The target is the ribosomal silencing factor RsfS from Anaplasma marginale: MFGGFSVPGYTELKDSVVAVLDEHSASDIVVLDVAGRCQLTEHMIIASGNSSTHVKSLVEHIKKKVSKSGKVLVEGLRDGNWVVISMEGVIVHIFRPEVRSYYRLEELWSHSSRESAQCAGA

The starting binder is a nanobody: QVQLQESGGGLVQPGGSLRLSCIASGRTEDIMLIGWFRQVPGKERTFVSGILWFIGVTYYVNSVKGRFTISRDRAKNTVYLQMNSLKPEDTAVYYCAADDSSPPERYWGQGTQVTVSS

The two are predicted to dock like this:
């Protein structure tokens, strides 16, 4: 029935964030469409910045781009090793490459994020 | 410099339930993710479930999805793993782990034994 149904604003927001990351030279940009509430699809974006300064710069450009789109939460900004940016319908992880490799969380996110049977009915 | 203490393991019959707890203490300000790994003797520790500490997004390995539920209580610095519909395959030592961002470091608890057998 529904394999995943995006809220239109979430897709537009995801595209904006990907565009900012690409424009500012983030590397290895991956977008995962993940199961959200009751068959809604949410977007997870994973990218790398080549230094802590670059990671922080990517975060600032994203915040600026999405500042009018509702609440934005940022965690991990202090050292620029691993930053999480959360907004409605979109979550962004920005890592230094070696930190991304150390934690290897992408395998877990692929497995967790692809199930859509959280709610009754499809 | 994060200390983790697990509890709640034990012996249970197939189909039964257990609830694991992990209390975090020490310097916890930069912890990004807390979760659970498990280890069968002679094998590597493998991921079970995790939760982003501040934001609350959860992750599960496919073999436990729908049976296990991770949650946290930030006021008590505690993460829980509710394990339902337990199978003999779930028998392992369960370790709590915390992933720090500053510096990147994974901290481990001492482990708690879960045994599922008739």
């Amino acid at each position: 029935m529904f394999g995943g149904f995006s809220v239109p604003g979430y897709t537009e927001l995801k595209d904006s964030v990907v565009a900012v990351l690409d424009e500012h030279s983030a590397s290895d940009i991956v977008v995962l469409d993940v199961a959200g509430r009751c068959q809604l699809t949410e977007h997870m974006i994973i990218a790398s910045g080549n230094s802590s300064t670059h990671v922080k710069s990517l975060v600032e450009h994203i915040k600026k781009k999405v500042s009018k789109s509702g609440k934005v939460l940022v965690e991990g900004l202090r050292d620029g090793n691993w930053v999480v940016i959360s907004m409605e319908g979109v979550i962004v992880h920005i890592f230094r490459p070696e930190v991304r490799s150390y934690y290897r969380l992408e395998e877990l996110w692929s497995h967790s994020s692809r199930e859509s049977a959280q709610c009754a009915g499809a | 410099q994060v200390q983790l203490q697990e509890s709640g393991g034990g012996l249970v019959q197939p189909g039964g339930s257990l609830r694991l707890s992990c209390i975090a203490s020490g310097r916890t300000e930069d912890i990004m993710l807390i979760g659970w790994f498990r280890q069968v003797p002679g094998k590597e520790r493998t991921f079970v479930s995790g939760i982003l500490w501040f934001i609350g997004v959860t992750y599960y390995v496919n073999s436990v999805k729908g049976r296990f539920t991770i949650s946290r209580d930030r006021a008590k610095n505690t993460v829980y793993l509710q394990m339902n519909s337990l199978k003999p395959e779930d028998t392992a030592v369960y370790y709590c782990a915390a992933d720090d961002s500053s510096p990147p470091e994974r901290y481990w608890g001492q482990g708690t034994q879960v045994t599922v057998s008739s």

The site covers a face of the target's β-sheet, including Glu75, Trp82 and Val84, together with nearby loops and a helical patch around Tyr103 and Leu108. The binder starts with CDR1 and CDR2 over the sheet, and CDR3 against target Asp79, Asn81 and Tyr103. Numbering is sequential along each chain, with no antibody scheme, and all mutations are in the binder.

Every structure and outcome here comes from computation, and no affinity has been measured. Each design is compared with the reference, the best design up to that point, which is initially the starting nanobody.

Ser102Asn, in CDR3, leaves predicted affinity about the same. Serine touches target Asp79 and hydrogen-bonds to it, whereas asparagine keeps only the contact, in a shifted pose. That bond therefore seems dispensable here. The reference is unchanged.

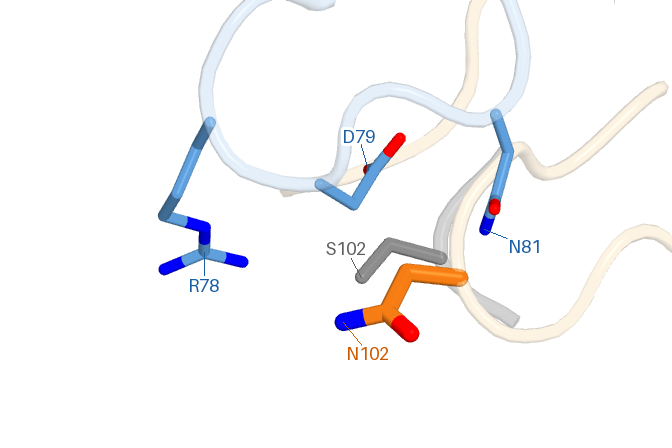
Ser102Asn beside target Arg78, Asp79 and Asn81, with the old side chain gray, the new one orange and target residues blue. The close-ups each come from a single predicted structure, whose polar contacts are dashed; the text follows the consensus of the predictions, so the two can differ.

Ser101Phe, one position earlier, has a strongly negative predicted effect. Serine's backbone hydrogen-bonds to target Asn81, but with phenylalanine the binder cannot be placed reliably. The loop's shape may depend on serine itself, although there are no new contacts to confirm this. The mutation is dropped.

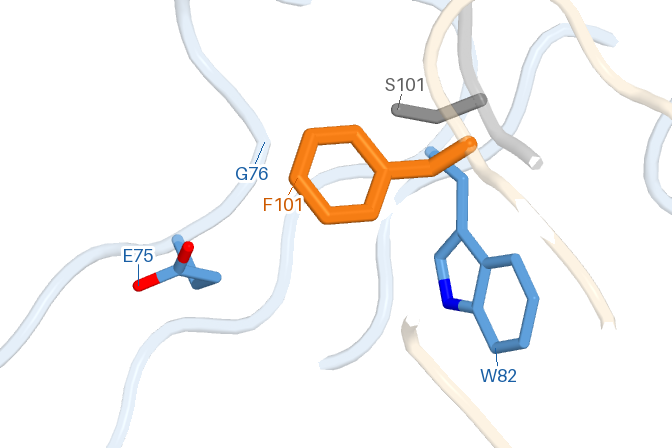
Ser101Phe with target Glu75, Gly76 and Trp82.

Met32Asn, in CDR1, is predicted to bind better. Methionine lies across target Glu75, Gly76, Trp82 and Val84. Asparagine still touches Trp82 and hydrogen-bonds to the backbone of Gly76 and Trp82, suggesting that a short amide suits these exposed peptide groups. The pose also shifts: binder Thr58 and Tyr60 form backbone bonds with Ala120 and Gln118 in the target's C-terminal tail, and binder Tyr59 meets target Cys119. This design becomes the reference.

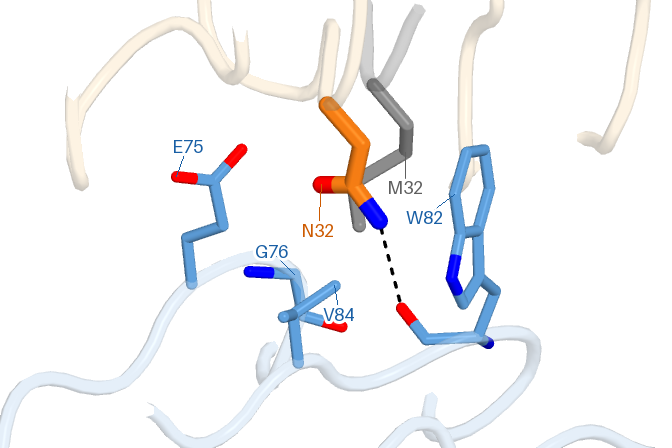
Met32Asn with target Glu75, Gly76, Trp82 and Val84.

With Asn32Tyr/Tyr59Arg/Arg106Ser, predicted affinity decreases sharply. The design replaces the new amide, the CDR2 ring that rests on target Trp109 and Cys119, and the CDR3 arginine lying against target Tyr102 and Tyr103. No dependable pose emerges, and the loss cannot be assigned to any one mutation. The reference stands.

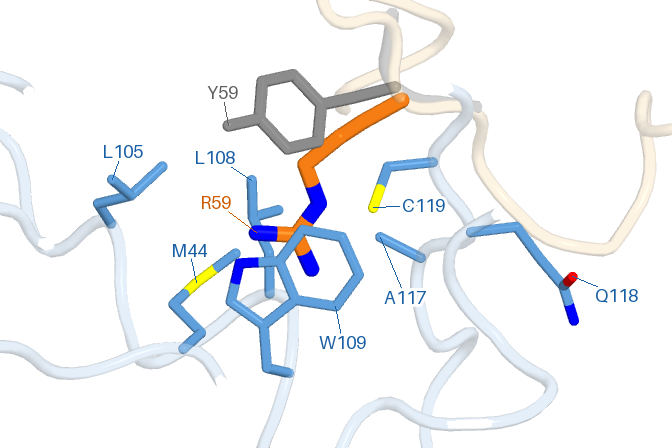
Tyr59Arg laid onto the earlier design's pose, near target Met44, Leu108, Trp109 and Cys119.

Leu52Ile, in CDR2, is expected to hurt badly. Both isomers touch target Val84, and the design even adds contacts, from binder Leu33 to target Trp82 and from binder Tyr59 to target Met44 and His93. These changes do not explain the loss. Branching next to the backbone may fit this position poorly, and leucine stays.

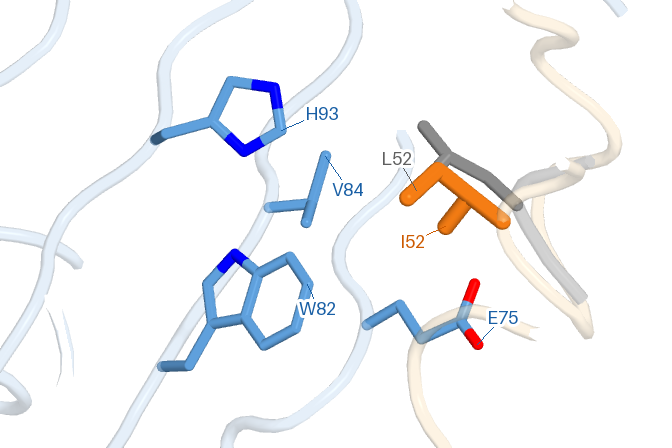
Leu52Ile with target Glu75, Trp82, Val84 and His93.

Leu52Val/Asp99Trp/Ser101Lys is predicted to bind much worse. In the reference, these binder positions meet target Val84, the Trp82 and Tyr103 rings, and Asn81, respectively. The variant has no trustworthy placement. Positions 52 and 101 have each been sensitive alone, so the design says little about Trp99, and it is set aside.

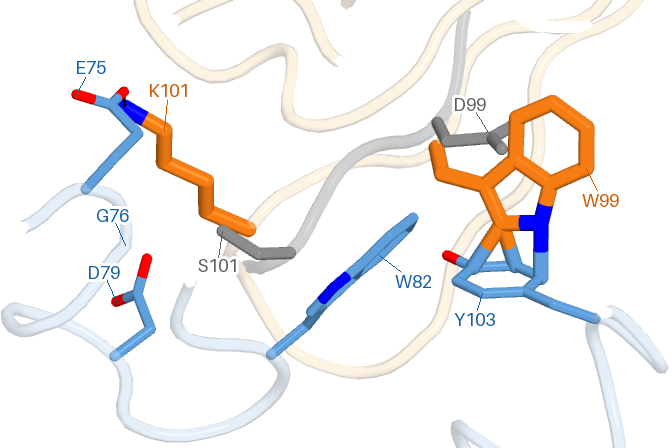
Ser101Lys and Asp99Trp with target Glu75, Asp79, Trp82 and Tyr103.

For Phe54Met, in CDR2, the predicted effect is strongly negative. Either residue lies against target Glu75 and bonds to it through the backbone. Elsewhere, binder Asp30 comes close to target Asp79. Repulsion between these acids could contribute, but the contacts at position 54 offer no explanation. The reference keeps phenylalanine.

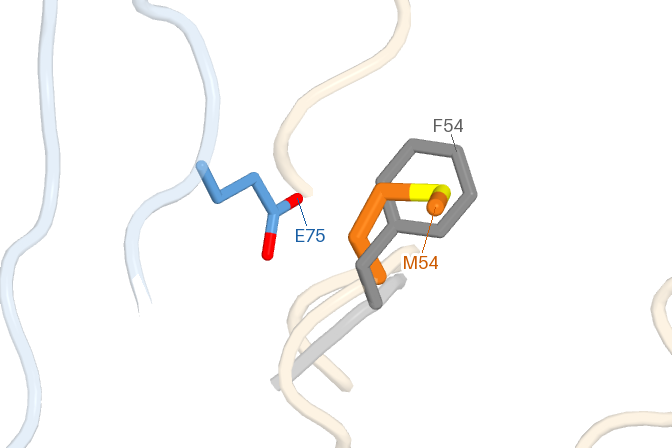
Phe54Met beside target Glu75.

Glu105Asp, in CDR3, greatly decreases predicted affinity. The shorter acid retains the backbone bond to target Tyr103 and adds a hydrogen bond to target Tyr102. Farther away, binder Tyr59 and Val61 lose touch with target Cys119 and Glu115. A local gain may come at the expense of the wider fit, and the mutation is not kept.

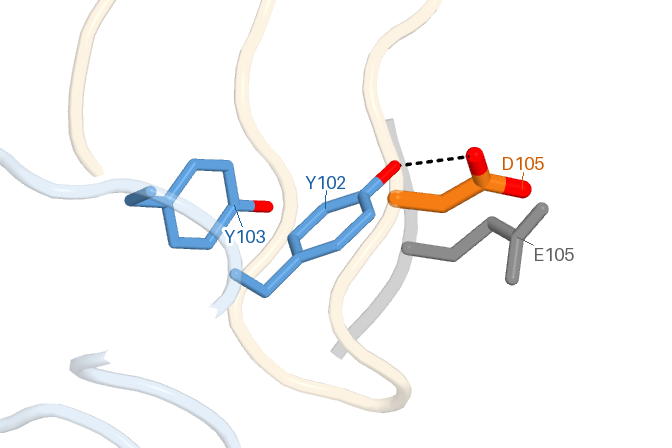
Glu105Asp with target Tyr102 and Tyr103.

Glu105Lys, at the same position, is expected to help. The backbone bond to target Tyr103 persists, and no salt bridge appears. Binder Tyr59 trades target Cys119 for Met44, while binder Thr58 and Tyr60 lose their backbone bonds to the tail. The contacts do not account for the gain, though lysine's combination of length, flexibility and positive charge may matter. Lys105 joins Asn32 in the reference.

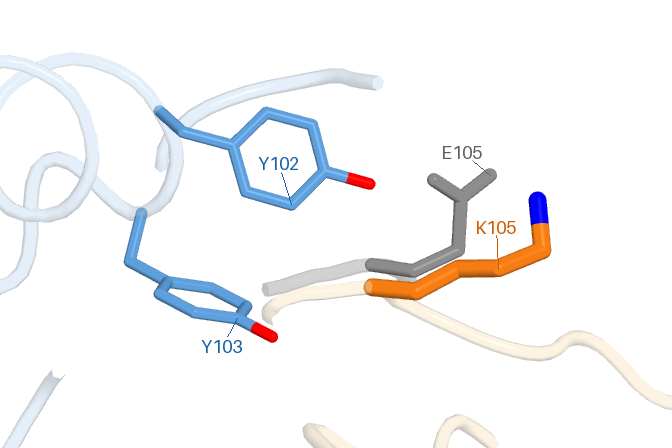
Glu105Lys with target Tyr102 and Tyr103.

Leu52Ile, now on the Lys105 background, is predicted to bind far worse. Contact with target Val84 again survives. Binder Trp53 gains a backbone bond to target Glu75, and binder Thr58 and Tyr59 return to the tail. Once more the added contacts leave the loss unexplained, but the repeat strengthens the case for keeping leucine.

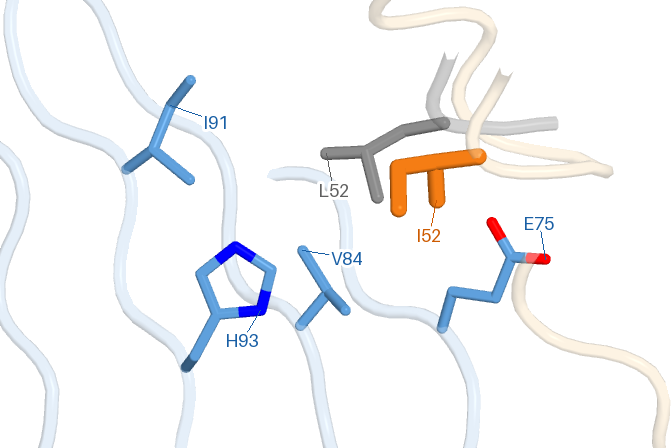
Leu52Ile with target Glu75, Val84, Ile91 and His93.

Predicted affinity increases with Phe54Val/Val57Gln/Thr58Tyr, all in CDR2. Val54 preserves phenylalanine's contact and backbone bond with target Glu75. Position 57 leaves target Ile91, as glutamine hydrogen-bonds to target Thr41 and touches Cys119. Thr58 only grazes target Arg37 and Cys38, whereas Tyr58 rests on target Ala120 and Gly121 and pairs its backbone with Ala120.

Binder Leu52 and Trp53 also engage target Glu75, and binder Tyr59 moves from target Met44 back to Cys119. CDR2 plausibly holds sheet and tail together more effectively, although no mutation can be credited alone. All three enter the reference.

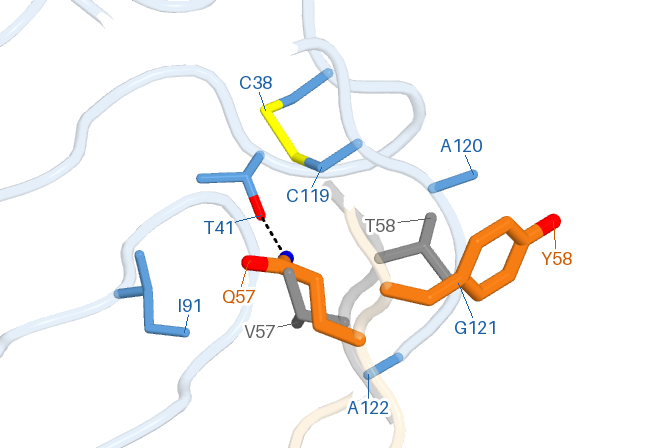
Val57Gln and Thr58Tyr with target Thr41, Ile91, Cys119, Ala120 and Gly121.

Ser101Gly is expected to hurt considerably. Its backbone still bonds to target Asn81, but binder Asn32 loses its bonds to target Gly76 and Trp82, while binder Leu33 and Leu52 move against Trp82. Since both glycine and phenylalanine fare poorly, serine may offer a balance of small size and backbone restraint. It is retained.

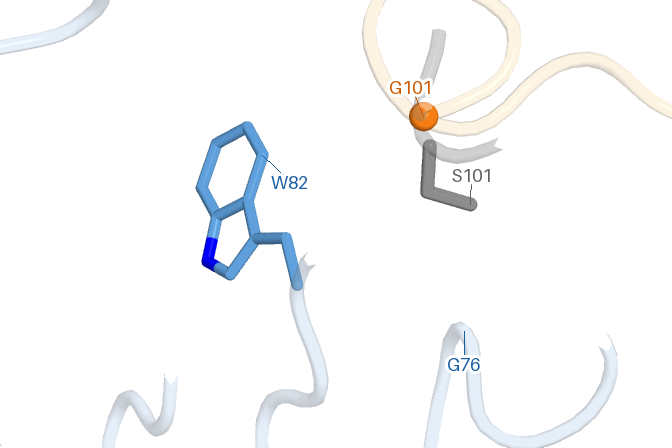
Ser101Gly with target Gly76 and Trp82.

The predicted effect of Leu52Lys is large and negative. Leucine touches target Glu75 and Val84, while lysine keeps Glu75, without a salt bridge, and exchanges Val84 for Trp82. The pose shifts and binder Asn32 loses its hydrogen bonds, despite new ones from CDR3. Together with the isoleucine results, this suggests a need for both leucine's shape and its nonpolar character. The reference holds.

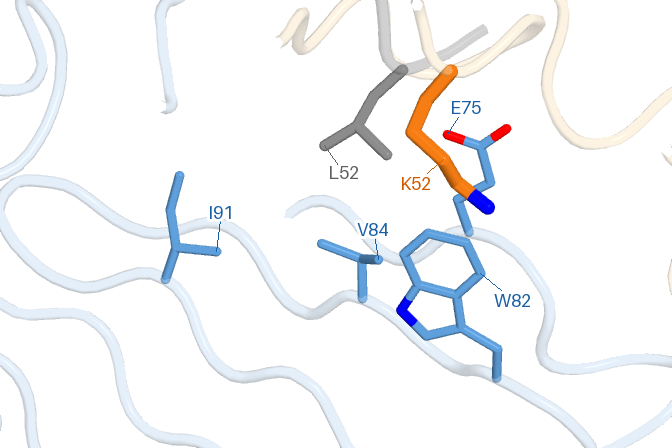
Leu52Lys with target Glu75, Trp82, Val84 and Ile91.

Lys105Tyr lowers predicted affinity substantially. The backbone bond to target Tyr103 remains, but binder Asn32 loses its bond to target Gly76, and binder Lys65 lets go of target Gln118. Position 105 appears to influence the fit at a distance, and merely lacking a negative charge there seems insufficient. Lysine stays.

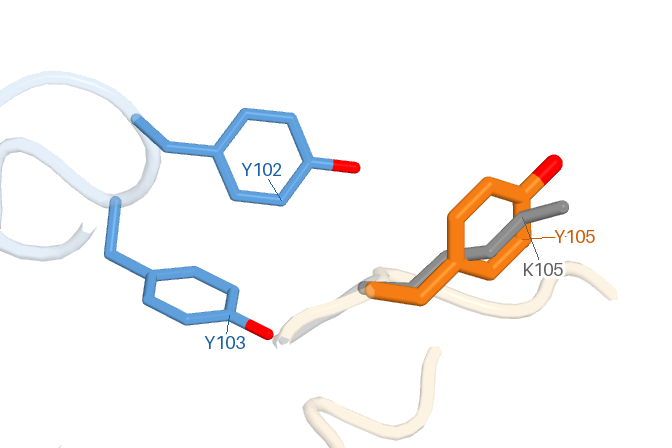
Lys105Tyr with target Tyr102 and Tyr103.

Leu33Gly/Gly56Phe/Lys105Arg is predicted to bind much worse. Glycine gives up Leu33's marginal contact with target Trp82. Phe56 turns a faint approach to the tail into contact with target Gly121 and a backbone bond with Ala122, and Arg105 keeps the bond to target Tyr103. Binder Leu52, however, loses target Glu75 and Val84, and binder Tyr60 loses Cys119. Gripping the tail's tip may not repay a looser hold on the sheet. The individual effects are unresolved, and none of the mutations is kept.

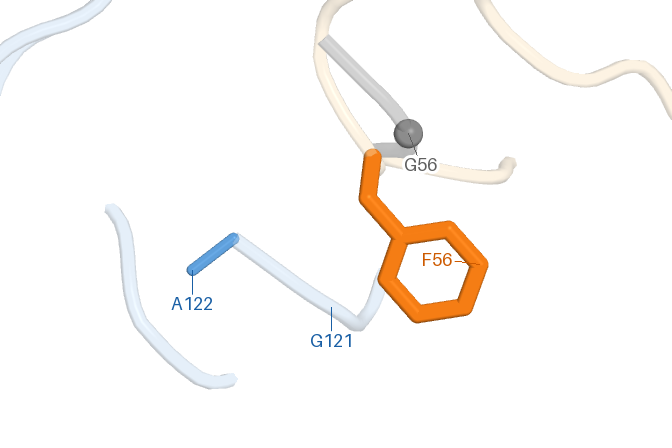
Gly56Phe with target Gly121 and Ala122.

With Leu52Ile/Ile55Leu/Gln57Ile, predicted affinity falls steeply. Ile52 keeps target Val84 but loses Glu75, and Leu55 exchanges target Ser86 for Leu73. Ile57 finds nonpolar partners in target Leu40 and Ile91, giving up Cys119 and the bond to Thr41. Binder Asn32 also loses its bond to target Gly76, and binder Asp30 nears the like-charged target Asp79. Leu52Ile is costly alone, so the other mutations cannot be judged. The reference is unchanged.

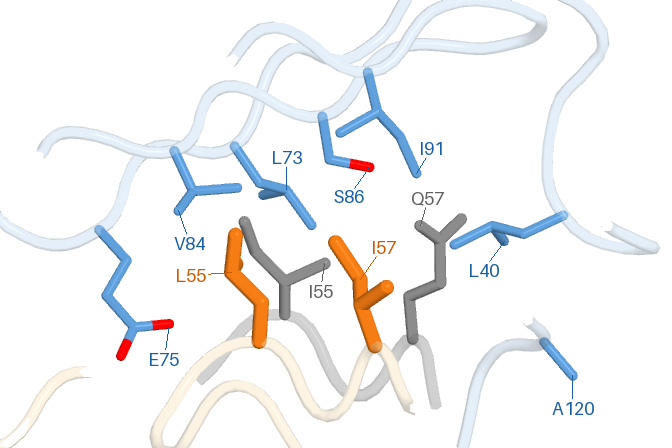
Ile55Leu and Gln57Ile with target Leu40, Leu73, Glu75, Val84, Ser86 and Ile91.

Ile55Arg/Ser101Trp/Lys105Leu has a strongly negative predicted effect. It puts a charge where isoleucine covers target Glu75, Val84 and Ser86, and alters the CDR3 residues whose backbones bond to target Asn81 and Tyr103. The resulting pose is too uncertain to read. Trp101 fits the pattern of poorly tolerated replacements for serine, but its share is unknown, and the design is dropped.

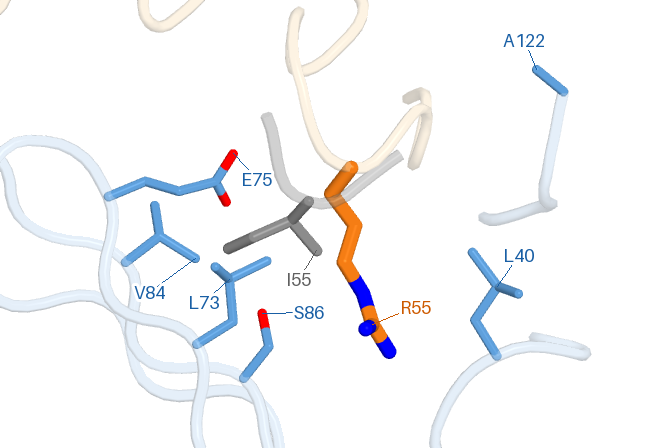
Ile55Arg with target Leu73, Glu75, Val84 and Ser86.

The best design overall carries Met32Asn/Phe54Val/Val57Gln/Thr58Tyr/Glu105Lys. It has a confidently modelled interface and is predicted to bind far better than the starting nanobody.

Its sequence is: QVQLQESGGGLVQPGGSLRLSCIASGRTEDINLIGWFRQVPGKERTFVSGILWVIGQYYYVNSVKGRFTISRDRAKNTVYLQMNSLKPEDTAVYYCAADDSSPPKRYWGQGTQVTVSS

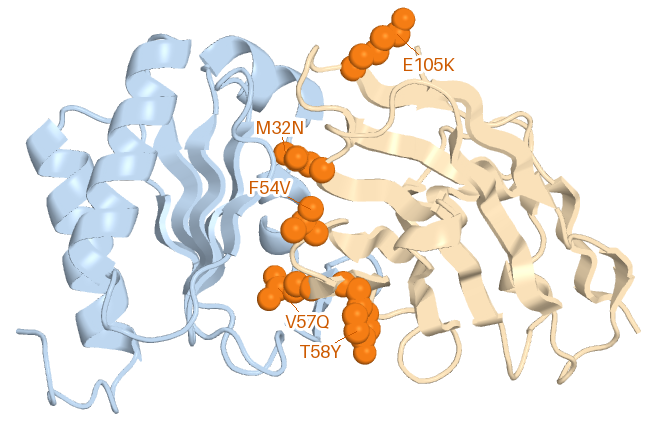
The whole final complex, with the target pale blue, the binder pale orange and side chains that differ from the start as orange spheres.

Against this target, the predictions favor a binder that holds the sheet, the tail and the Tyr103 patch together. On the sheet, they favor a short amide at binder position 32 for the backbone of target Gly76 and Trp82, and leucine at 52 over target Val84. Nonpolar Ile55 lies alongside, and the backbone of binder residues 53 to 55 bonds to target Glu75. Polar Gln57 and aromatic Tyr58, favored as a set with Val54, reach target Thr41 and the tail, where binder Tyr59, Tyr60, Asn62, Ser63 and Lys65 extend the interface. In CDR3, the preferences are serine at 101 and lysine at 105, whose backbones meet target Asn81 and Tyr103, while 102 accepts serine or asparagine.

The predictions disfavor isoleucine or lysine at binder position 52, methionine at 54, glycine or phenylalanine at 101, and aspartate or tyrosine at 105. Several poorer designs loosen binder Asn32 or bring binder Asp30 near target Asp79, so both are worth watching. Extra contacts alone are a weak guide, since even a conservative mutation can add them while predicted affinity falls.